Editing a nanobody against a BrnT family toxin

Target, a BrnT family toxin from Alphaproteobacteria: MKIEYDEAKRLKILKERGLDLRESTEVLAGVYAEIEDARKDYGEARYRVWGFLRGRRVMLVWTPRGNAHRIITMRYAHEQEHEAIFRTLD

Starting binder, a 122-residue nanobody: QVQLQESGGGLVQPGGSLRLSCSASGSTSGIKVMGWYRQALGKQRELVANINRRGRTFYIDSVKGRFTISRDNAKNMVYLQMNSLKPEDTAVYFCNALTRNSERPNLFYAYWGQGTQVTVSS

Backbone model:
């Protein structure tokens, strides 16, 4: 899996949240749910992924760039929001 | 393709009640989850409640005990009964529906209504 990201944003998120956008590959290799917004007015697809990093709940956003995932952001997920997605999706 | 239309928003005093309704049309047999999100001025859209086809519900803590989500699968309707409303509940409320992609089981599509304004003010 190829990923890309804005390096300045990666460093800011790492400093402020303790999350490294490079670790998005681990999230996408695990158990996750992925939601695409069906409104097609954004010009490109955006995917919101609810998953796990080292046992912690995370949410990341990515968009396609050729055969790569461009990782826009990643944050720790609010436990209720993450639970809501996993609890009701099946 | 799923189309969603909300109704039931309005102006209400603190402590009052409102009932939001959302009608789904189009390819509705594929809908797995319906729910309500809200967006206050200057804030990001946040989940309020959702419900699956079997009636399993989830609520954020700030609305538990005050809001009730329900669903009529035969009519493709979802409802949000909002009681004991507070000024902090003021927001645009959006109906949401999730359908599962048939080839990628982890992928879902989210459909949204245009939103209905709820204003709680004294």
């Amino acid at each position: 899996m190829k990923i890309e990201y804005d390096e300045a944003k990666r460093l800011k998120i790492l400093k402020e949240r303790g999350l490294d956008l490079r670790e998005s590959t681990e999230v996408l290799a695990g158990v996750y749910a992925e939601i695409e917004d069906a409104r097609k007015d954004y010009g490109e697809a955006r995917y919101r992924v609810w998953g796990f990093l080292r046992g912690r709940r995370v949410m990341l956003v990515w968009t396609p760039r050729g055969n790569a995932h461009r990782i826009i952001t990643m944050r720790y997920a609010h436990e209720q929001e993450h639970e809501a997605i996993f609890r009701t999706l099946d | 393709q799923v189309q969603l239309q909300e109704s039931g928003g309005g102006l209400v005093q603190p402590g009052g009640s409102l009932r939001l309704s959302c009608s789904a049309s189009g390819s509705t047999s594929g809908i797995k989850v319906m729910g309500w999100y809200r967006q206050a001025l200057g804030k990001q859209r946040e989940l309020v409640a959702n419900i699956n086809r079997r009636g399993r519900t989830f609520y954020i803590d700030s609305v538990k005990g005050r809001f009730t989500i329900s669903r009529d699968n035969a009519k493709n309707m979802v409802y949000l009964q909002m009681n004991s409303l507070k000024p902090e509940d003021t927001a645009v409320y959006f109906c949401n529906a999730l359908t599962r992609n048939s080839e990628r089981p982890n992928l879902f599509y989210a459909y949204w209504g245009q939103g209905t304004q709820v204003t709680v003010s004294s």

The site had two main parts. The binder's CDR3 loop ran alongside a target strand, making backbone hydrogen bonds from Glu34 to Ala38, while CDR1 and CDR2 met the target's helix from Gln80 to Thr88 and its tail. Numbering is sequential along each chain and follows no antibody scheme. All structures and binding effects here are model predictions, not experimental results.

Each mutant was built on the current lead, initially the starting binder, and compared with it. Edited residues always belong to the binder, and the residues they contact belong to the target.

1. The first mutant combined N106M and F108L. Asn106 had rested against Tyr32 and Phe108 against Leu89, both also bonding to the strand's backbone. The pair was a poorer predicted binder. Those contacts survived and Leu108 added Ile35, so the contact pattern did not explain the loss.

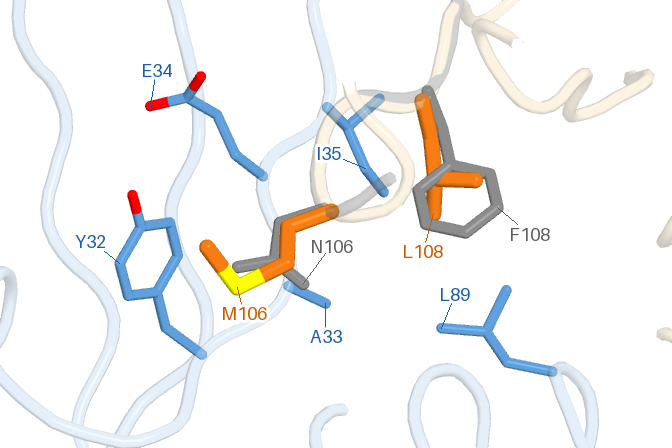
F108L and N106M near target Tyr32, Ile35 and Leu89, with old side chains gray, new ones orange and target residues blue. Throughout, dashed lines are the polar contacts of just the one model drawn; only those that persist from model to model count as bonds in the text.

2. F58Y, L107N, F108K and Y111F came together. Phe58 had lain on the helix, Leu107 on Glu34 and Tyr47, Phe108 on Leu89, and Tyr111 on Ala38. Predicted binding was about unchanged, and the edits were not kept. Tyr58 reached Arg87 and Asn107 hydrogen-bonded to Glu34, but the Tyr47 and Ala38 contacts disappeared, so gains may have offset losses. Lys108 retained the backbone bonds and still touched Leu89.

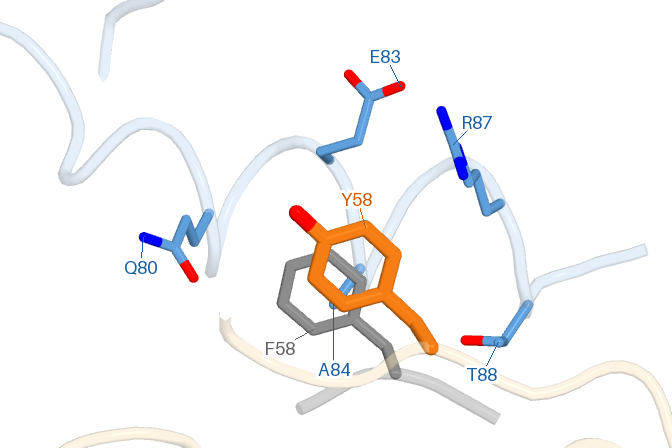
F58Y beside target Gln80, Glu83, Ala84 and Arg87.

3. Y109F removed the hydroxyl from a CDR3 tyrosine that leaned on Glu36. The mutant was level with the current lead by the score and was set aside. Phe109 touched both Glu36 and Ala38, suggesting that the hydroxyl had contributed little.

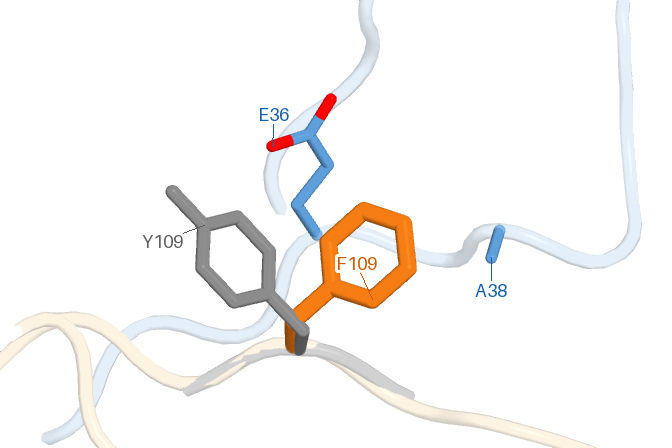
Y109F with target Glu36 and Ala38.

4. R104N, N106Y, F108I and Y111N all fell in CDR3. Arg104 had formed a salt bridge with Glu34, while the other three had touched Tyr32, Leu89 and Ala38, respectively. A large predicted loss followed. The mutant could not be placed reliably on the target, so no contacts could be read. Removing the charge at 104 was one plausible cause among several.

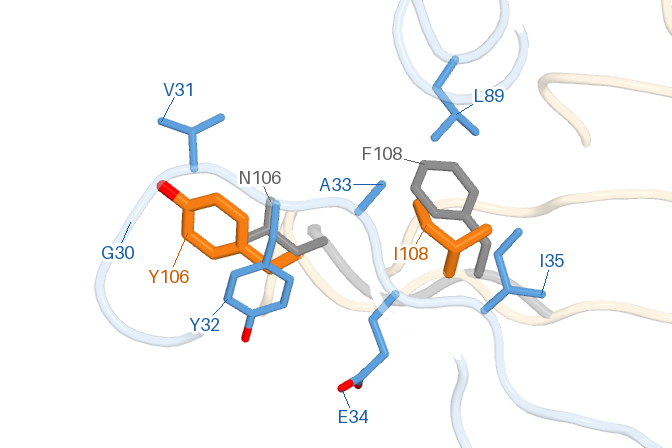
F108I and N106Y near target Tyr32, Ile35 and Leu89.

5. A110E put an acidic side chain on a CDR3 residue that had bonded to Glu36 and Ala38 through its backbone. This was a better predicted binder and became the current lead. Glu110 kept those bonds, packed against Ile35 and formed a salt bridge with Arg48. Its length probably let it reach that positive charge, outweighing repulsion from the target's nearby Asp37.

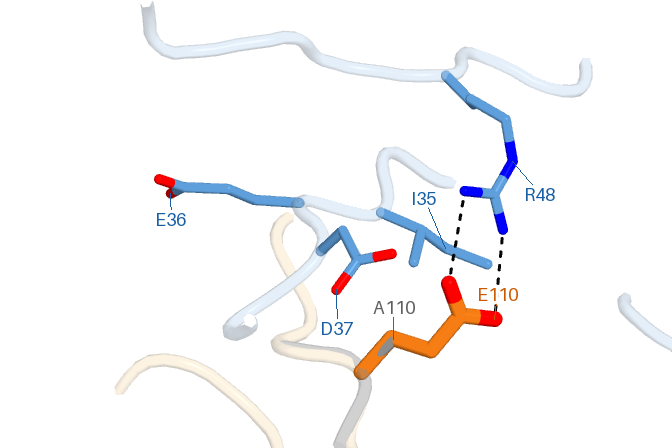
A110E among target Ile35, Glu36, Asp37 and Arg48.

6. Y111F, now alone, took the hydroxyl off the CDR3 tyrosine lying against Ala38. The prediction hardly moved, and tyrosine stayed. Phe111 had no persistent partner, which implied that the Ala38 contact was worth little.

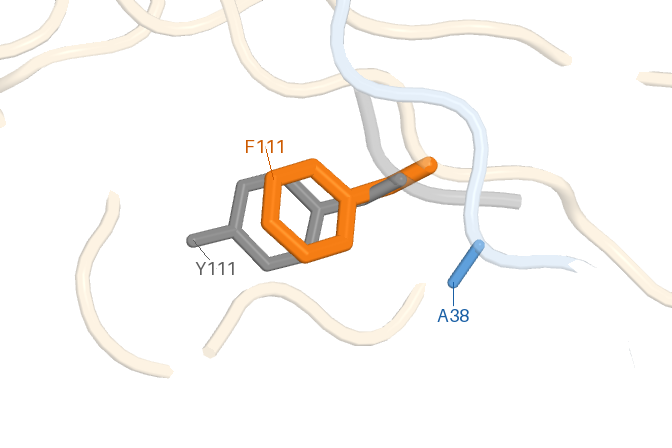
Y111F beside target Ala38.

7. The next mutant carried G30S, T99V, N106K and Y109I. The binder's Gly30 and Thr99 had made no lasting contact, whereas Asn106 touched Tyr32 and Tyr109 touched Glu36. It was superior by the score, and all four edits entered the current lead. The contacts were essentially the same and left the gain unexplained. Lysine might suit the acidic strand, but no edit could be credited individually.

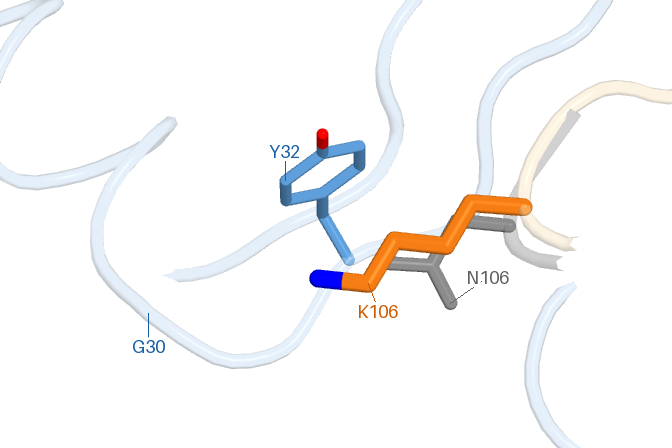
N106K near target Gly30 and Tyr32.

8. N50L was paired with F108I. In CDR2, Asn50 had hydrogen-bonded to Thr88 and the backbone of Ala84, and in CDR3, Phe108 had packed against Leu89. The mutant was a far poorer predicted binder. Leu50 still touched both helix residues but could form neither bond, and the binder's Asn52 lost its bond to Thr88. Since Ile108 kept its contacts and added Ile35, the missing polar network was the likelier cause, though the edits were not separated.

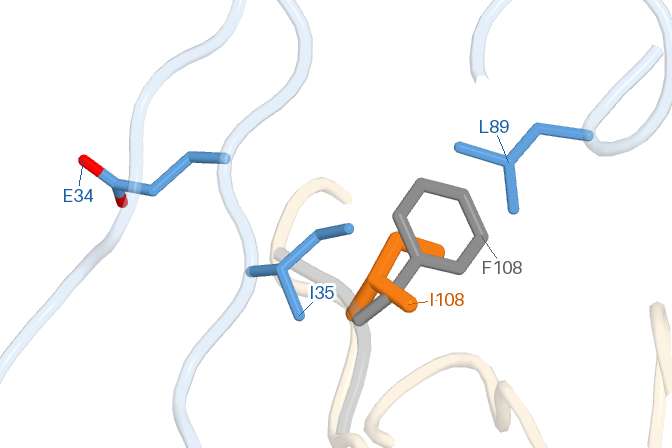
F108I with target Glu34, Ile35 and Leu89.

9. L98Y and E110A changed two CDR3 residues that touched Ile35. Leu98 had also met Leu89, and Glu110 had paired with Arg48. The result was a predicted loss. Tyr98 kept both partners, but Ala110 only grazed the strand and had no salt bridge. This fitted mutant 5 in reverse, although the tyrosine may also have contributed.

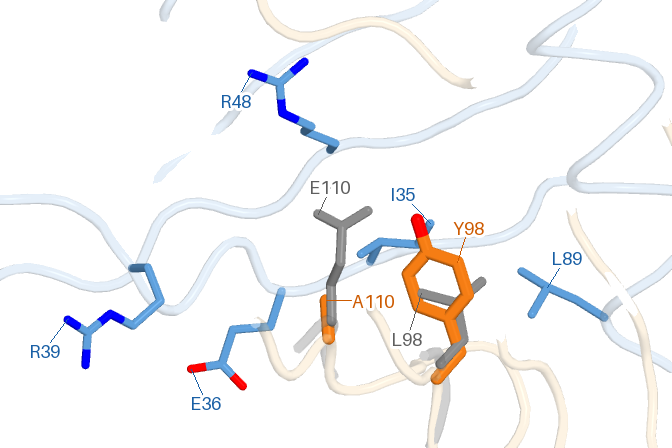
E110A and L98Y near target Ile35, Arg48 and Leu89.

10. R54H and E110Y replaced a CDR2 arginine that only brushed Asp90 and the glutamate bridging to Arg48. By the score, this mutant was greatly inferior. His54 remained peripheral, while Tyr110 had the backbone bonds and Ile35 packing but no salt bridge. A bulky neutral ring was probably a poor substitute for the carboxylate.

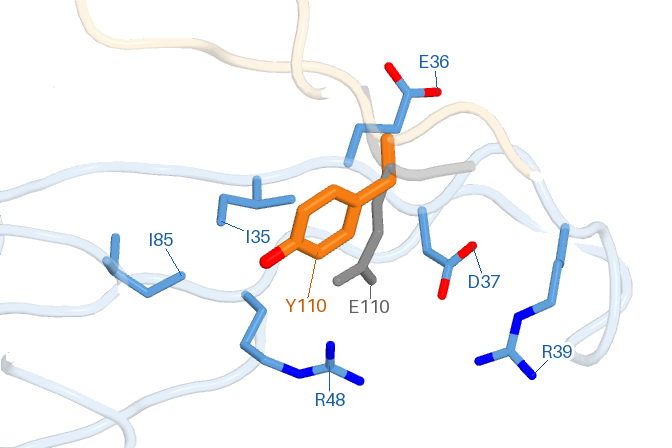
E110Y among target Ile35, Asp37 and Arg48.

11. T28I altered a CDR1 residue with no regular target partner. There was neither a predicted gain nor a loss to speak of, and it was not kept. Ile28 also stayed clear of the target, apparently leaving its greasier side chain nothing to pack against.

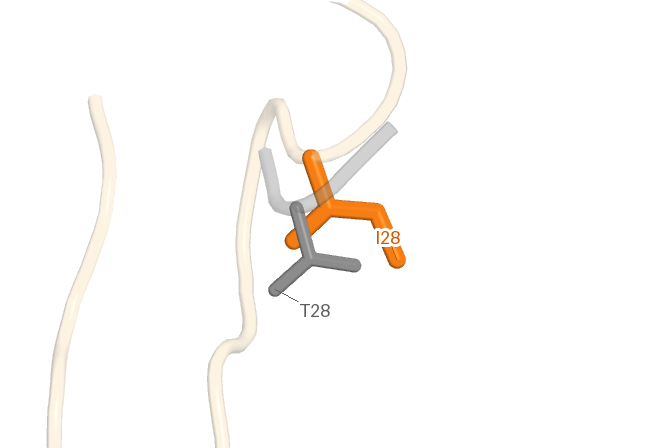
T28I, with no target residue close enough to draw.

12. N52F, Y59N, L98V and L107F spanned CDR2 and CDR3. Asn52 had bonded to the backbone of Thr88, and Tyr59 had skimmed Gln80. Leu98 had packed on Ile35 and Leu89, and Leu107 on Glu34 and Tyr47. The predicted loss was large, and no dependable binding arrangement emerged. Phenylalanine could not supply Asn52's side-chain hydrogen bond and may have crowded the site, but the blame could not be assigned.

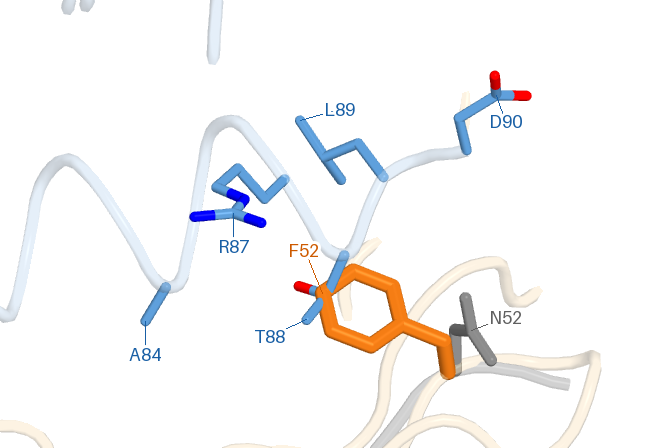
N52F, laid onto the earlier design's pose, near target Arg87, Thr88 and Asp90.

13. Another mutant combined N50Q, R104Y, F108Y and I109Q. Asn50 had bonded to Ala84 and Thr88, Arg104 had paired with Glu34, and Phe108 and Ile109 had touched Leu89 and Glu36, respectively. It was a much poorer predicted binder. The longer Gln50 kept only the Thr88 bond, Tyr104 lost the salt bridge, and Gln109 scarcely reached Glu36. Tyr108 preserved its contacts, so the damage more likely lay with the other edits.

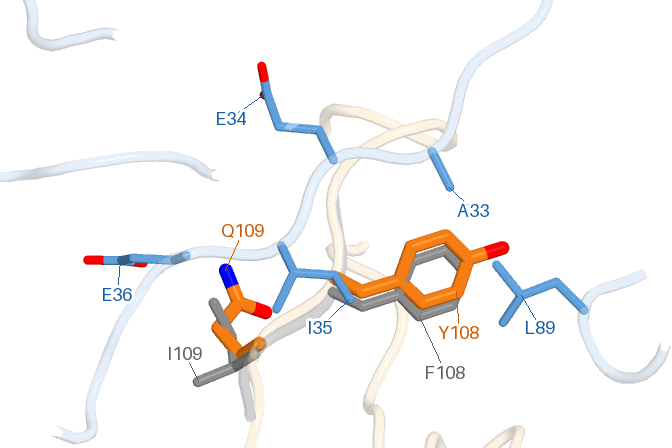
F108Y and I109Q near target Glu34, Glu36 and Leu89.

14. K32N and Y59N sat at the rim of the interface. Lys32 in CDR1 had no stable partner, and Tyr59 in CDR2 had only skimmed Gln80. Together they gave a predicted gain and were carried into the current lead. Asn32 came just within reach of Asp90, Asn59 remained marginal, and the binder's Asp61 packed against Gln80. These small shifts offered no clear explanation, and the effect may have been indirect.

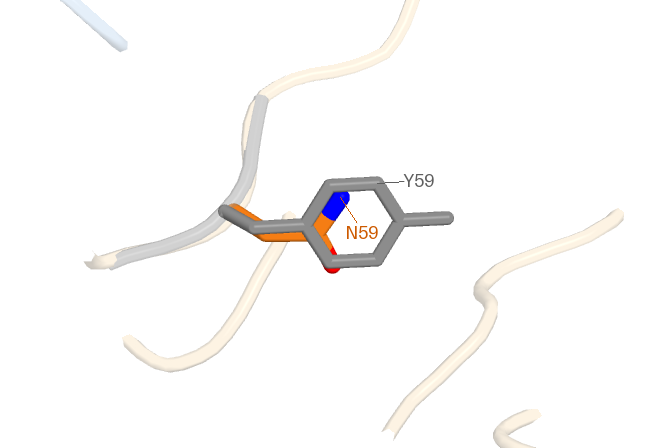
Y59N, with no target residue near enough to show.

15. R56L, F58Y, L98Y and I109F were introduced together. Arg56 had packed on Arg87 and bonded to its backbone, and Phe58 had lain on the helix. Leu98 had touched Ile35, and Ile109 had touched Glu36 and Ala38. The mutant was far inferior by the score. Leu56 lost the hydrogen bond, Phe109 lost Ala38, and the binder's Asn52 let go of Asp90, although Tyr58 added Arg87 and Tyr98 added Leu89. F58Y and Phe109 had appeared in neutral mutants, which cast more suspicion on R56L and L98Y.

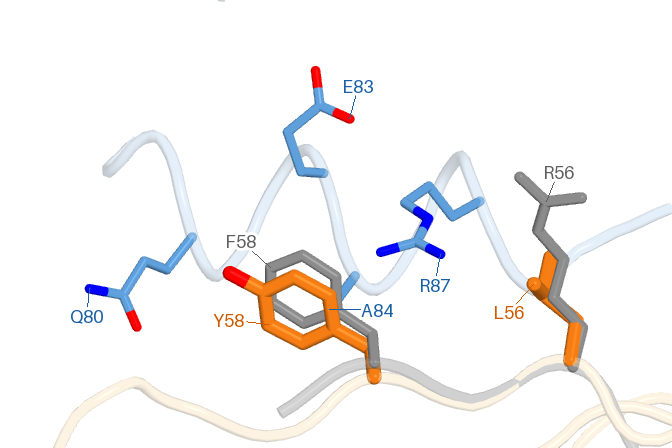
F58Y and R56L beside target Gln80, Glu83, Ala84 and Arg87.

16. T28I was tried on the newer current lead, where Thr28 still lacked a target partner. Predicted binding was about the same, so threonine remained. Ile28 made no steady contact, and a salt bridge that appeared between the binder's Arg54 and the target's Asp90 brought no evident benefit.

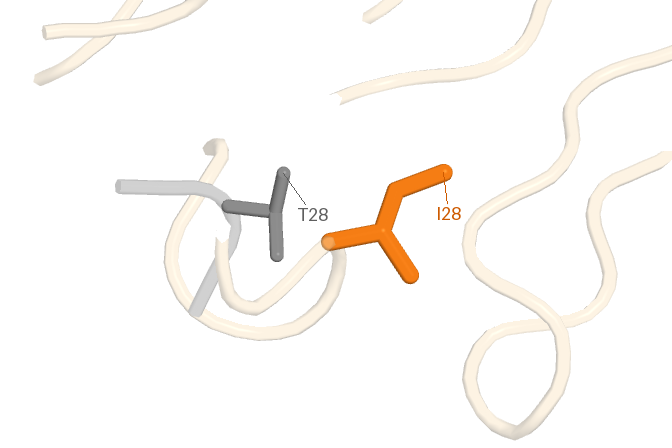
T28I, with no target residue within drawing distance.

17. N32T, V33M, N52D and K106R touched all three loops. Asn32 had brushed Asp90, Val33 had packed on Thr88 and Leu89, Asn52 had bonded to Thr88 and Asp90, and Lys106 had rested on Tyr32. This was a poorer predicted binder. Thr32 bonded to Thr88, Asp52 paired with Arg87, and Arg106 reached the backbone of the target's Gly30. However, Met33 left Leu89, and binder positions 50 and 52 both lost Thr88. The rearranged network was presumably a worse fit despite its new bonds.

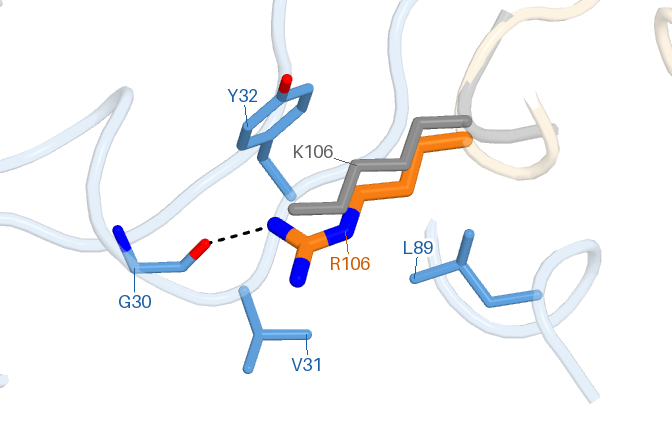
K106R near target Gly30 and Tyr32.

18. R104K and E110G changed the CDR3 residues that formed salt bridges with Glu34 and Arg48. The outcome was a large predicted loss. Lys104, though still positive, made no lasting contact, and Gly110 retained only its backbone bonds. Losing both bridges probably accounted for much of this, and glycine may also have loosened the loop.

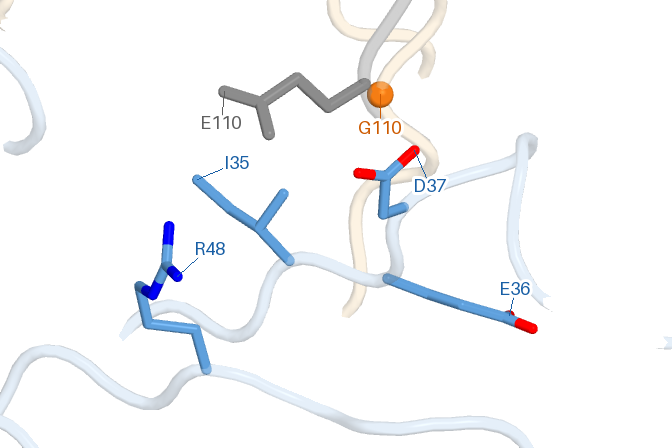
E110G with target Ile35, Asp37 and Arg48.

19. E110D shortened the side chain that bridged to Arg48 by one carbon while keeping its charge. The mutant was inferior by the score. Asp110 still touched Ile35 and sat near Asp37, but the salt bridge was gone, and binder residues Leu107, Ile109 and Trp112 each lost a packing contact. Aspartate seemed too short to gain the attraction while still suffering the repulsion.

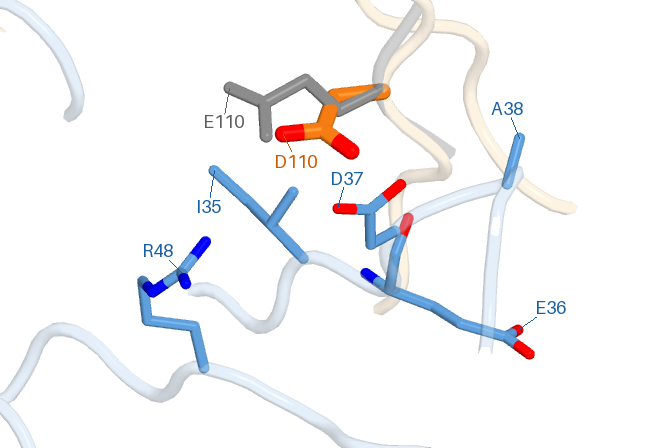
E110D among target Ile35, Asp37 and Arg48.

The best design overall was mutant 14, which carried G30S, K32N, Y59N, T99V, N106K, Y109I and A110E. It was a far better predicted binder than the start, with a confidently modelled interface.

Final sequence: QVQLQESGGGLVQPGGSLRLSCSASGSTSSINVMGWYRQALGKQRELVANINRRGRTFNIDSVKGRFTISRDNAKNMVYLQMNSLKPEDTAVYFCNALVRNSERPKLFIEYWGQGTQVTVSS

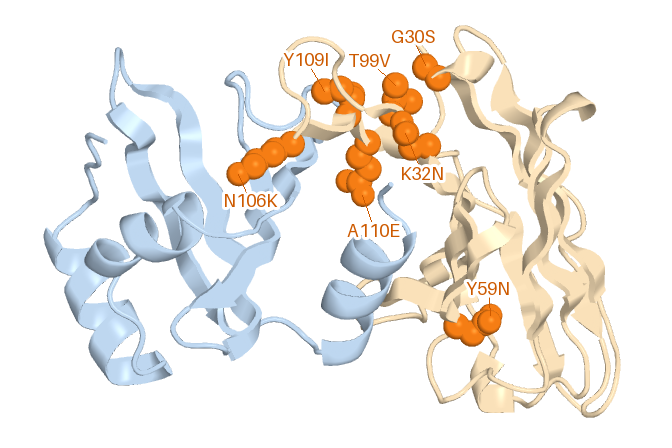
The final complex, with the target pale blue, the binder pale orange and the side chains that differ from the start as orange spheres.

Along the target's strand, the predictions favored backbone pairing through binder positions 106, 108 and 110, flanked by two salt bridges. The clearest preference was for glutamate at 110, which had both the charge and the length to reach the target's Arg48. Arginine at 104 appeared to suit the target's Glu34, although it was never edited alone. Nonpolar binder side chains, namely Val33, Leu98, Leu107 and Phe108, covered the target's Ile35 and Leu89.

At the target's helix and tail, the predictions favored keeping the binder's small polar Asn50 and Asn52 around Thr88, Arg56 bonded to the backbone of Arg87, and an aromatic ring at 58. Evidence for these came only from grouped edits. Binder positions 28, 109 and 111 tolerated some variation. The changes to avoid were shortening or neutralizing Glu110 and, less certainly, replacing Arg104 or trading the CDR2 hydrogen bonds for hydrophobic bulk.